A binder for this site on a ROK family glucokinase from Hyphomicrobiales has several kinds of chemistry to accommodate: an exposed strand edge, glycine-rich loops, hydrophobic side chains and a scattering of arginines. Covering any of these groups displaces water, and the new contacts must repay that cost. All structures and binding outcomes here come from computed models of the complex, not from measurement.

Target sequence: MQPEAPPLAIAAAVDFGGTKLAIGFVDEAGRVLASTRFATPDGGPAEVARAAADELATIAARLGLDLLSLAGVGATVPGLADTENGVLRFAPTQGWRDVPFAQMLSDAVGLPAFIANDVNACALAEQRFGVAKGCANFLWVTVSTGIGGALVLNGRLFEGPRALAGEIGHMAVAIPGPPCGCGRDGCLQAVASGTAILKAAIKSGLEVSSGRDVFDKALAGDTRAVEIVDSVHVHIGRALSHAANLLDLDMIVIGGGVAESLDTRRLQREVLAHAITLPEHAPPVLRTTLRAEAALIGAGLLVFSKQRREAI

Starting minibinder, 64 residues: MGEDDIEKYGINPNLAPFVRPFLRNPDKTVELEREFDDEDLEDYVVVTVREPGQPPLRLSQPVD

Here is the predicted structure of the unmutated complex.
């Protein structure tokens, strides 16, 4: 009789979004064992931490998990995160500054807590468990209601001195161009995000509920939708080619709710058309294999990475 | 709904062990629905588990 393998450690995970808060449990193999999503409570960061803690406790009890025996709780946060100190330095949508969110979450849950920027955490999850496993130099891009990016260079997350590396969504690709919510004009986010796609569709007279619906209309042959989708691919592909020229990446990974509708072969052609590289050396453009769970998986990874270093 | 329905309804394999005991108990129910999240632009399957003496438990998983 062979001995059974030891069970994998489990971490509690939080994906803090502006409108939705997701929580769940993630194992060391990067599997989401269970999760739920609910409206982010109105109020301050203490209310968010408490809501996450309460739901984690409720779900753990119903699943027969001993919450306080878990390795810890990891959270992805929007905006600028100081991961080393557990501080959310700036959350643009909420207007929060210098919030000790890891400590607040730790106090509420009763476990050691860790935080990271949400897109950076997705990239780290992809590097560990996804299509970028073993890749030393890649860009992870999310295309959903907004556009964000994260860089892994020489095998490590590259944050920049102010944690602003990877902000491909705010590269100006349309000059002159439409205003962006960041206060600047012509950002990639302003022309190619799910929000931008929806705005363009409404302006053109399309009857749609979301930017993603526009892709269905384009597939059905609506010429207004086709023009919007074509513009989206041109702008995203151009921004990716600029990143390839600047950083000489091994891979580009696309995630987010719009990514499933994007034609990665077309994006690849745009990279090849504008990057100064031989075709056989151009970075492939691939979809995330972690999909919508990348942020929760990345949150769990924060726990396992810290636990390993502290144990020596 | 029976144990054979877990794959038919696309319940995530990681969640299936939790759902199966509820499917076997006539006093408990499992309901499935699709929801679209307008923040991340993703579709989810929402699993609602109801049992006597407990509030409903709602779990969610991405489609696909």
């Amino acid at each position: 009789m062979q001995p059974e393998a030891p069970p994998l450690a489990i971490a509690a995970a939080v994906d803090f979004g502006g409108t939705k808060l997701a929580i769940g449990f993630v194992d060391e193999a990067g599997r989401v064992l269970a999760s739920t999503r609910f409206a982010t409570p109105d109020g301050g960061p203490a209310e968010v931490a408490r809501a996450a803690a309460d739901e984690l406790a409720t779900i753990a009890a119903r699943l027969g998990l001993d919450l306080l025996s878990l390795a810890g709780v990891g959270a992805t946060v929007p905006g600028l995160a100081d991961t080393e100190n557990g501080v959310l330095r700036f959350a643009p949508t909420q207007g929060w500054r210098d919030v000790p969110f890891a400590q607040m979450l730790s106090d509420a849950v009763g476990l050691p807590a860790f935080i990271a920027n949400d897109v950076n955490a997705c990239a780290l999850a992809e590097q560990r468990f996804g299509v970028a496993k073993g890749c030393a130099n890649f860009l992870w891009v999310t295309v959903s209601t907004g556009i964000g990016g994260a860089l892994v260079l020489n095998g490590r997350l590259f944050e920049g001195p102010r944690a602003l590396a990877g902000e491909i969504g705010h590269m100006a690709v349309a000059i002159p161009g439409p205003p962006c919510g960041c206060g600047r004009d012509g950002c990639l986010q302003a022309v190619a995000s799910g929000t931008a796609i929806l705005k363009a569709a409404i302006k053109s007279g399309l009857e749609v509920s979301s930017g993603r619906d526009v892709f269905d209309k384009a597939l059905a042959g609506d010429t207004r939708a086709v023009e919007i989708v074509d513009s989206v691919h041109v702008h995203i592909g151009r921004a990716l080619s600029h990143a390839a020229n600047l950083l000489d990446l091994d891979m580009i990974v696309i995630g987010g709710g719009v990514a499933e509708s994007l034609d990665t072969r077309r994006l690849q052609r745009e990279v090849l058309a504008h990057a100064i590289t031989l075709p056989e050396h151009a970075p492939p453009v691939l979809r995330t294999t972690l999909r919508a769970e990348a942020a929760l998986i990345g949150a769990g990874l924060l726990v396992f990475s810290k636990q390993r270093r502290e144990a020596i | 709904m029976g144990e054979d329905d877990i794959e038919k309804y696309g319940i995530n394999p990681n969640l299936a062990p939790f759902v199966r005991p509820f499917l076997r108990n006539p006093d408990k129910t499992v309901e499935l629905e699709r929801e679209f999240d307008d923040e991340d632009l993703e579709d989810y399957v929402v699993v609602t588990v109801r049992e006597p003496g407990q509030p409903p438990l709602r779990l969610s998983q991405p489609v696909d």

The binder's third strand pairs with the target strand at Ser35 and Thr36, while the turn between its first two strands reaches toward target Thr19, Thr145 and Gly257. This design is the initial running best.

Introducing aspartate in place of binder Glu39 is predicted to leave binding intact. From its loop, the glutamate hydrogen-bonds to the target backbone at Gly18, Thr19 and Lys20. The shorter aspartate loses those bonds but keeps another to Thr19 and forms a salt bridge with Lys20, perhaps an even exchange. Glu39 stays.

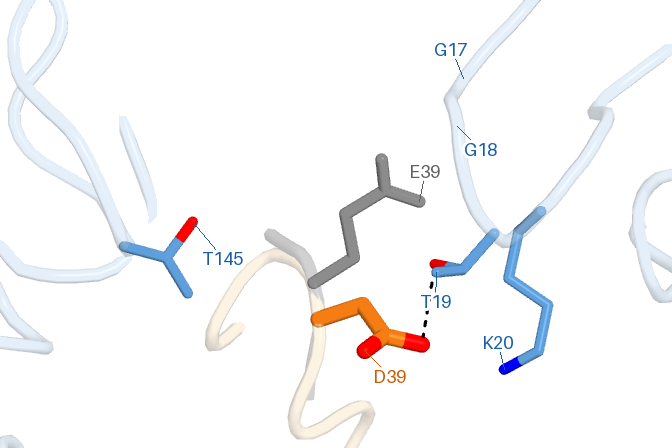
Aspartate in place of Glu39 near target Thr19, Lys20 and Thr145, with the old side chain gray, the new one orange and target residues blue. Throughout, dashed lines are the polar contacts of just the one model drawn; the text counts only contacts that most of the models share.

It would seem that tyrosine in place of binder Asn14 leaves predicted affinity where it was. Either residue at this loop position rests against target Arg31 and Leu33. The ring gives up a hydrogen bond to the backbone of target Val32 and finds no new partner. Asn14 is retained.

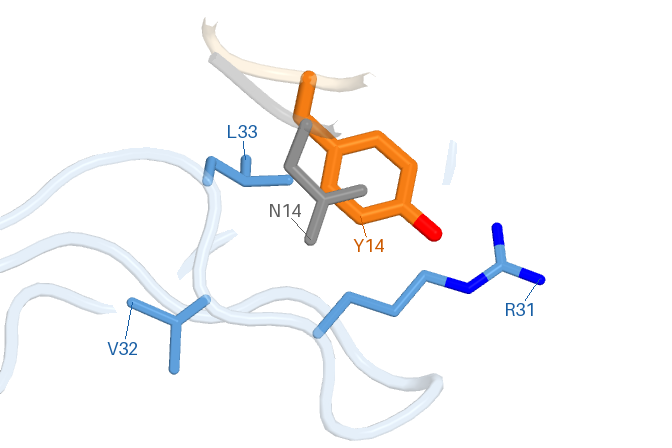
Tyrosine in place of Asn14, beside target Arg31, Val32 and Leu33.

Relative to the running best, valine in place of binder Ser60 makes the modelled interaction stronger. This third-strand position keeps its backbone hydrogen bonds to target Ser35, and now also fits against Ser35, Thr36 and Arg37. Valine's branched side chain favors strand geometry, so it plausibly supports the pairing while covering more surface. Nearby, binder Asp40 gains a salt bridge to target Arg37. The mutant becomes the running best.

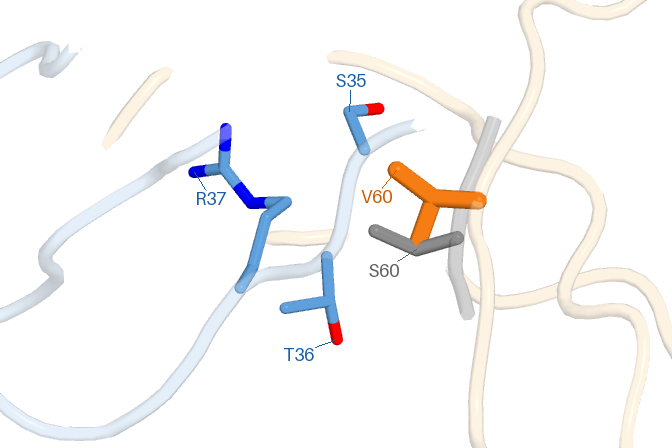
Valine in place of Ser60, beside target Ser35, Thr36 and Arg37.

Next to the running best, the mutant with alanine in place of Tyr44 is predicted to bind worse. The tyrosine, on the binder's second strand, hydrogen-bonds to target Arg37 and lies against both Arg37 and Ala292. A methyl group only grazes the arginine, and the salt bridge from binder Asp40 also disappears. The position appears to need a side chain with reach, and Tyr44 stays.

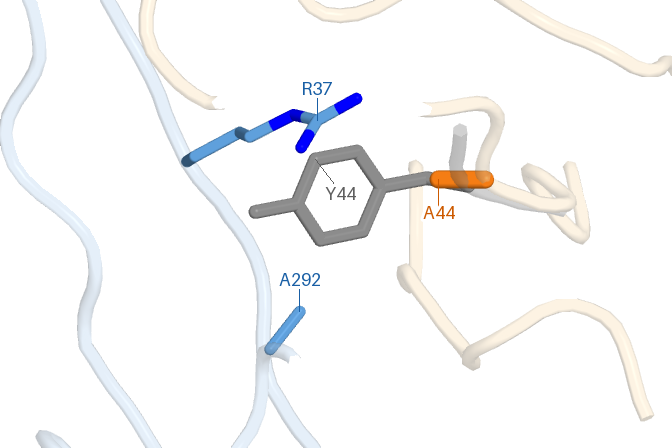
Alanine in place of Tyr44, with target Arg37 and Ala292.

Introducing histidine in place of binder Glu39 is expected to leave binding much as it is. Histidine still touches target Thr19 and keeps the main-chain bond to target Thr145, but loses the glutamate's hydrogen bonds to Thr19 and Lys20. Those bonds may do little more than repay the cost of stripping water from a carboxylate. The substitution is set aside.

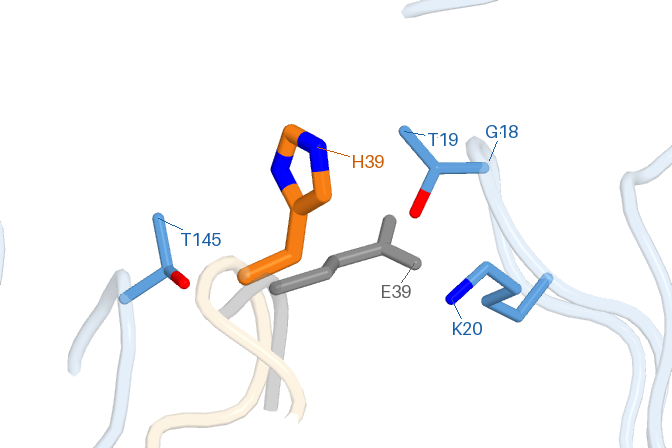
Histidine in place of Glu39, near target Thr19, Lys20 and Thr145.

It would seem that tryptophan in place of binder Leu57 leaves computed affinity lower. The third-strand leucine leans on target Arg62, and the indole reaches target Ile59 as well. Elsewhere, however, binder Phe18 parts from target Leu65, and binder Leu41 loses its contact with target Ser144 and its hydrogen bond to Arg212. The bulky ring may unsettle the wider fit, and Leu57 is kept.

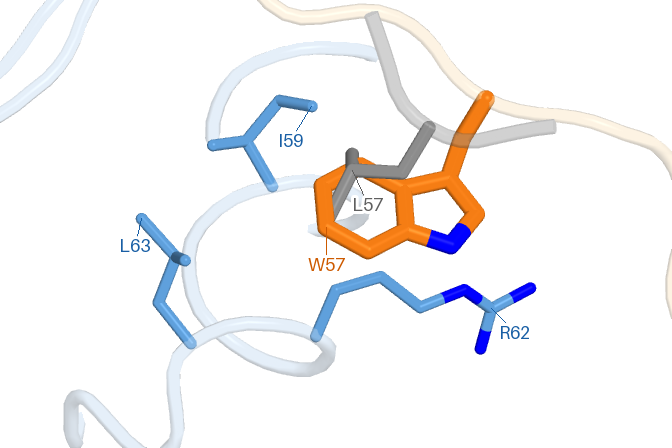
Tryptophan in place of Leu57, beside target Ile59, Arg62 and Leu63.

Relative to the running best, serine in place of binder Leu41 makes the predicted interaction neither stronger nor weaker. At the start of the second strand, leucine touches target Ser144, Arg212 and Gly257, whereas serine retains only Gly257. That so much can be given up suggests that leucine contributes little here. The running best is unchanged.

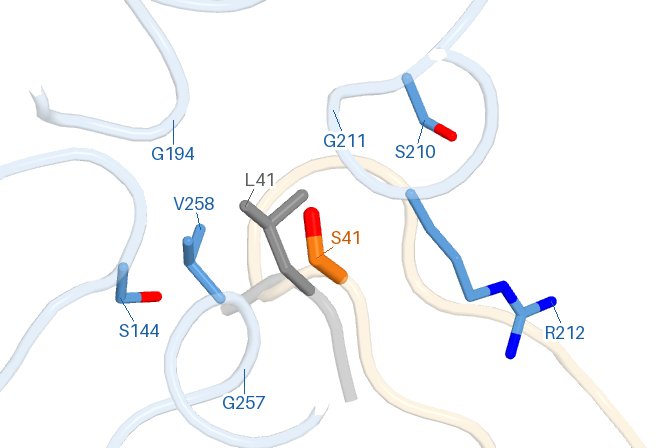
Serine in place of Leu41, near target Ser144, Arg212 and Gly257.

Next to the running best, the mutant with aspartate in place of Leu41 is modelled to bind about equally well. Aspartate sits against target Gly211 and Gly257 and hydrogen-bonds to the backbone of Gly211 and Arg212. Backbone amides are natural partners for a carboxylate, but partly burying the charge may cancel the benefit. Leucine remains.

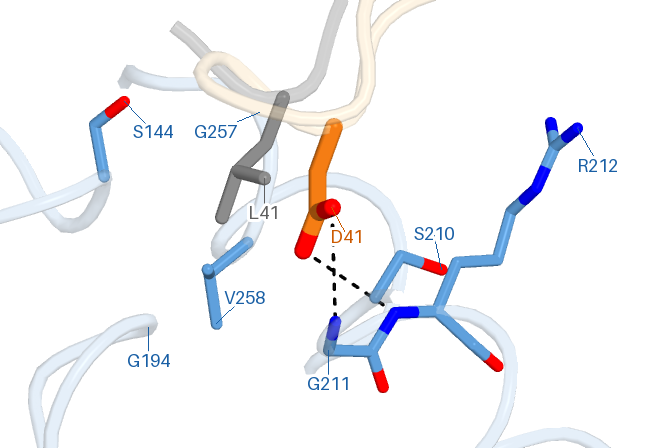
Aspartate in place of Leu41, near target Gly211, Arg212 and Gly257.

Introducing leucine in place of binder Phe18 together with alanine in place of Leu57 is predicted to lower binding sharply. From the binder's second helix, phenylalanine spans target Leu33, Leu63 and Leu65. Its replacement keeps only Leu63 of these and picks up target Arg62, which the alanine also still touches. Shrinking both side chains probably leaves this hydrophobic patch poorly covered, though their shares of the loss cannot be separated. Neither is adopted.

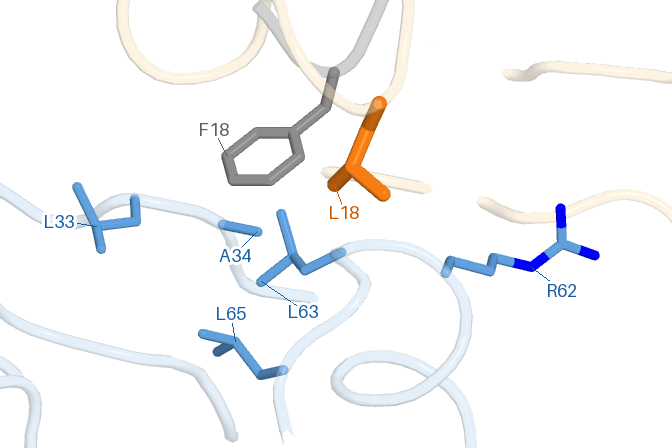
Leucine in place of Phe18, with target Leu33, Arg62, Leu63 and Leu65.

It would seem that proline in place of binder Phe36, with glutamine in place of Arg58, leaves predicted affinity far lower. The first-strand phenylalanine lies against target Ser210 and Arg212, while proline makes no lasting contact and lacks the amide hydrogen used in strand pairing. Position 58, on the third strand, keeps its backbone bond to target Thr36. Binder Glu42 also comes close to the like charge of target Glu260. Any of these changes could contribute, and the pair is dropped.

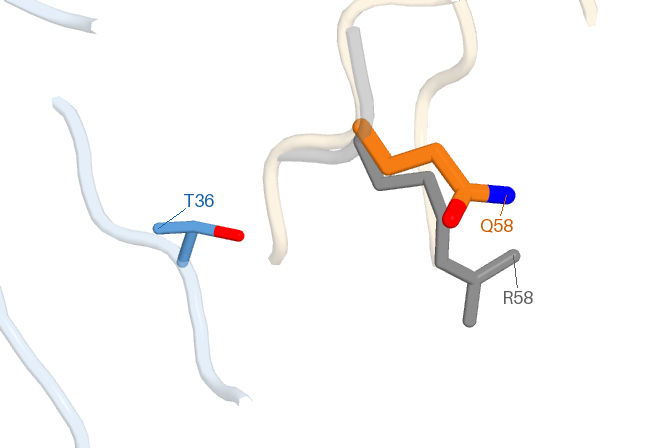
Glutamine in place of Arg58, beside target Thr36.

Relative to the running best, glutamine in place of binder Phe36 with threonine in place of Arg58 makes the computed interaction weaker. Glutamine hydrogen-bonds to target Ser210 and still meets Arg212, and threonine preserves the backbone bond to target Thr36. A flexible amide may be a poor substitute for a flat ring beside arginine, but the threonine could also be responsible. Both original residues stay.

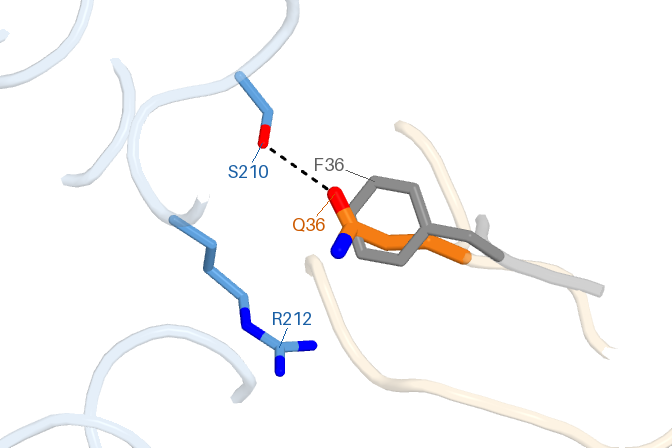
Glutamine in place of Phe36, beside target Ser210 and Arg212.

Next to the running best, the mutant with tyrosine in place of Leu41 is expected to bind about as well. The ring contacts target Thr145, Gly194, Gly211, Gly257 and Val258, with hydrogen bonds to the backbone of Gly194 and Gly211. Leucine's contacts with target Ser144 and Arg212 are lost, which may offset these gains. Tyrosine is not carried forward.

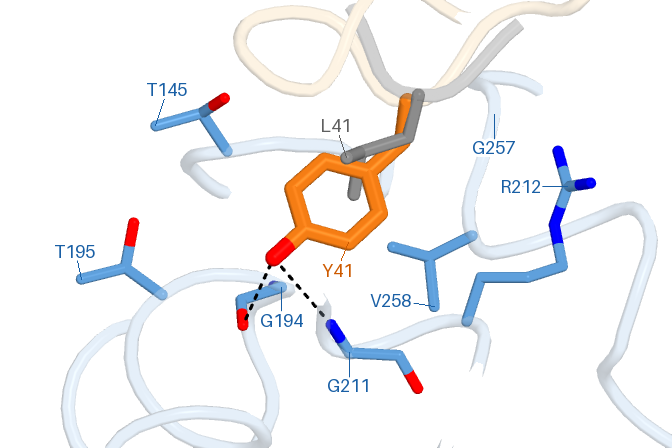
Tyrosine in place of Leu41, among target Thr145, Gly194, Gly211 and Val258.

Introducing tyrosine in place of binder Arg58 is predicted to preserve binding. The bond to target Thr36 comes from the main chain and survives, as it does with glutamine and threonine. This tolerance hints that losing Phe36 is what harms those two double mutants, without proving it. Arg58 stays.

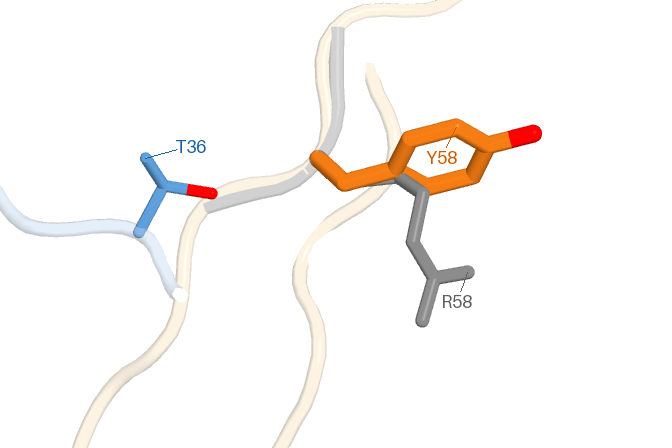
Tyrosine in place of Arg58, beside target Thr36.

It would seem that tryptophan in place of both binder Leu41 and Tyr44 leaves modelled affinity higher. Trp41 lies among target Gly194, Gly211, Arg212, Gly257 and Val258, and reaches Ile197 and Phe215, hydrophobic residues that leucine, serine, aspartate and tyrosine all miss. Trp44 gives up the hydrogen bond to target Arg37 but still covers Arg37 and Ala292, and extends to Glu293. Binder Glu42 gains a salt bridge to that arginine. Greater burial of nonpolar surface is a plausible cause, although neither tryptophan is tested alone. Both are kept.

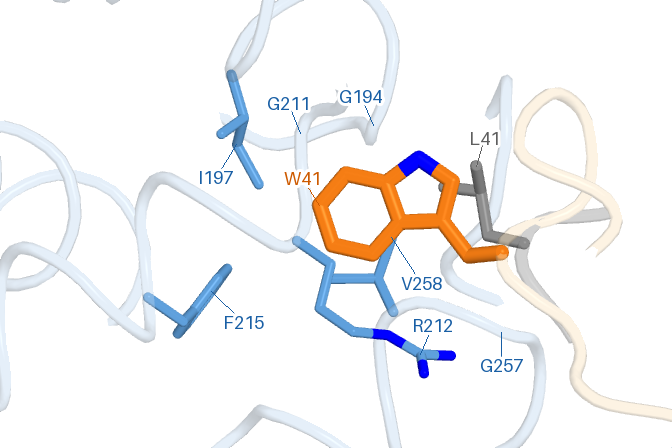
Tryptophan in place of Leu41, among target Ile197, Arg212, Phe215 and Val258.

The best design overall carries Trp41, Trp44 and Val60. Its interface is modelled with confidence, and it is predicted to bind better than the starting design.

Final sequence: MGEDDIEKYGINPNLAPFVRPFLRNPDKTVELEREFDDEDWEDWVVVTVREPGQPPLRLVQPVD

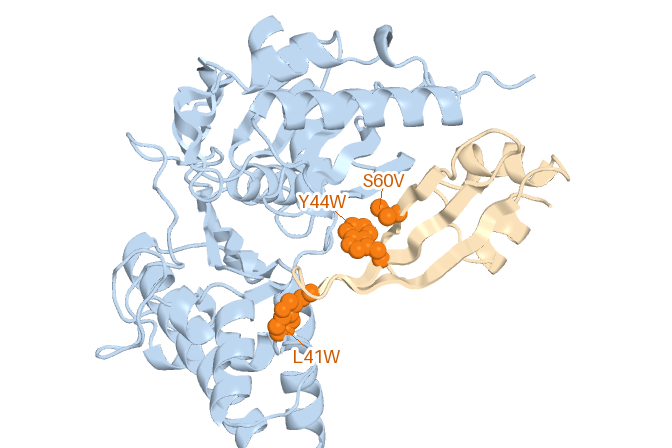
The final complex, with the target pale blue, the binder pale orange and side chains that differ from the start as orange spheres.

For this target, the predictions favor a binder strand paired with target Ser35 and Thr36, with a compact, branched hydrophobic residue at binder position 60. They favor tryptophans at 41 and 44 as a pair, one reaching target Ile197 and Phe215 and the other lying over Arg37 and Ala292. They also support keeping binder Phe18 and Leu57 around the target's leucine patch and Phe36 against target Arg212, though the evidence for both phenylalanines comes from double mutants.

Binder positions 14, 39 and 58 tolerate the single substitutions tried, and new hydrogen bonds from position 41 bring no predicted gain. The changes to avoid are alanine at 44, tryptophan at 57, shrinking 18 and 57 together, and trading the ring at 36 for proline or glutamine alongside a change at 58.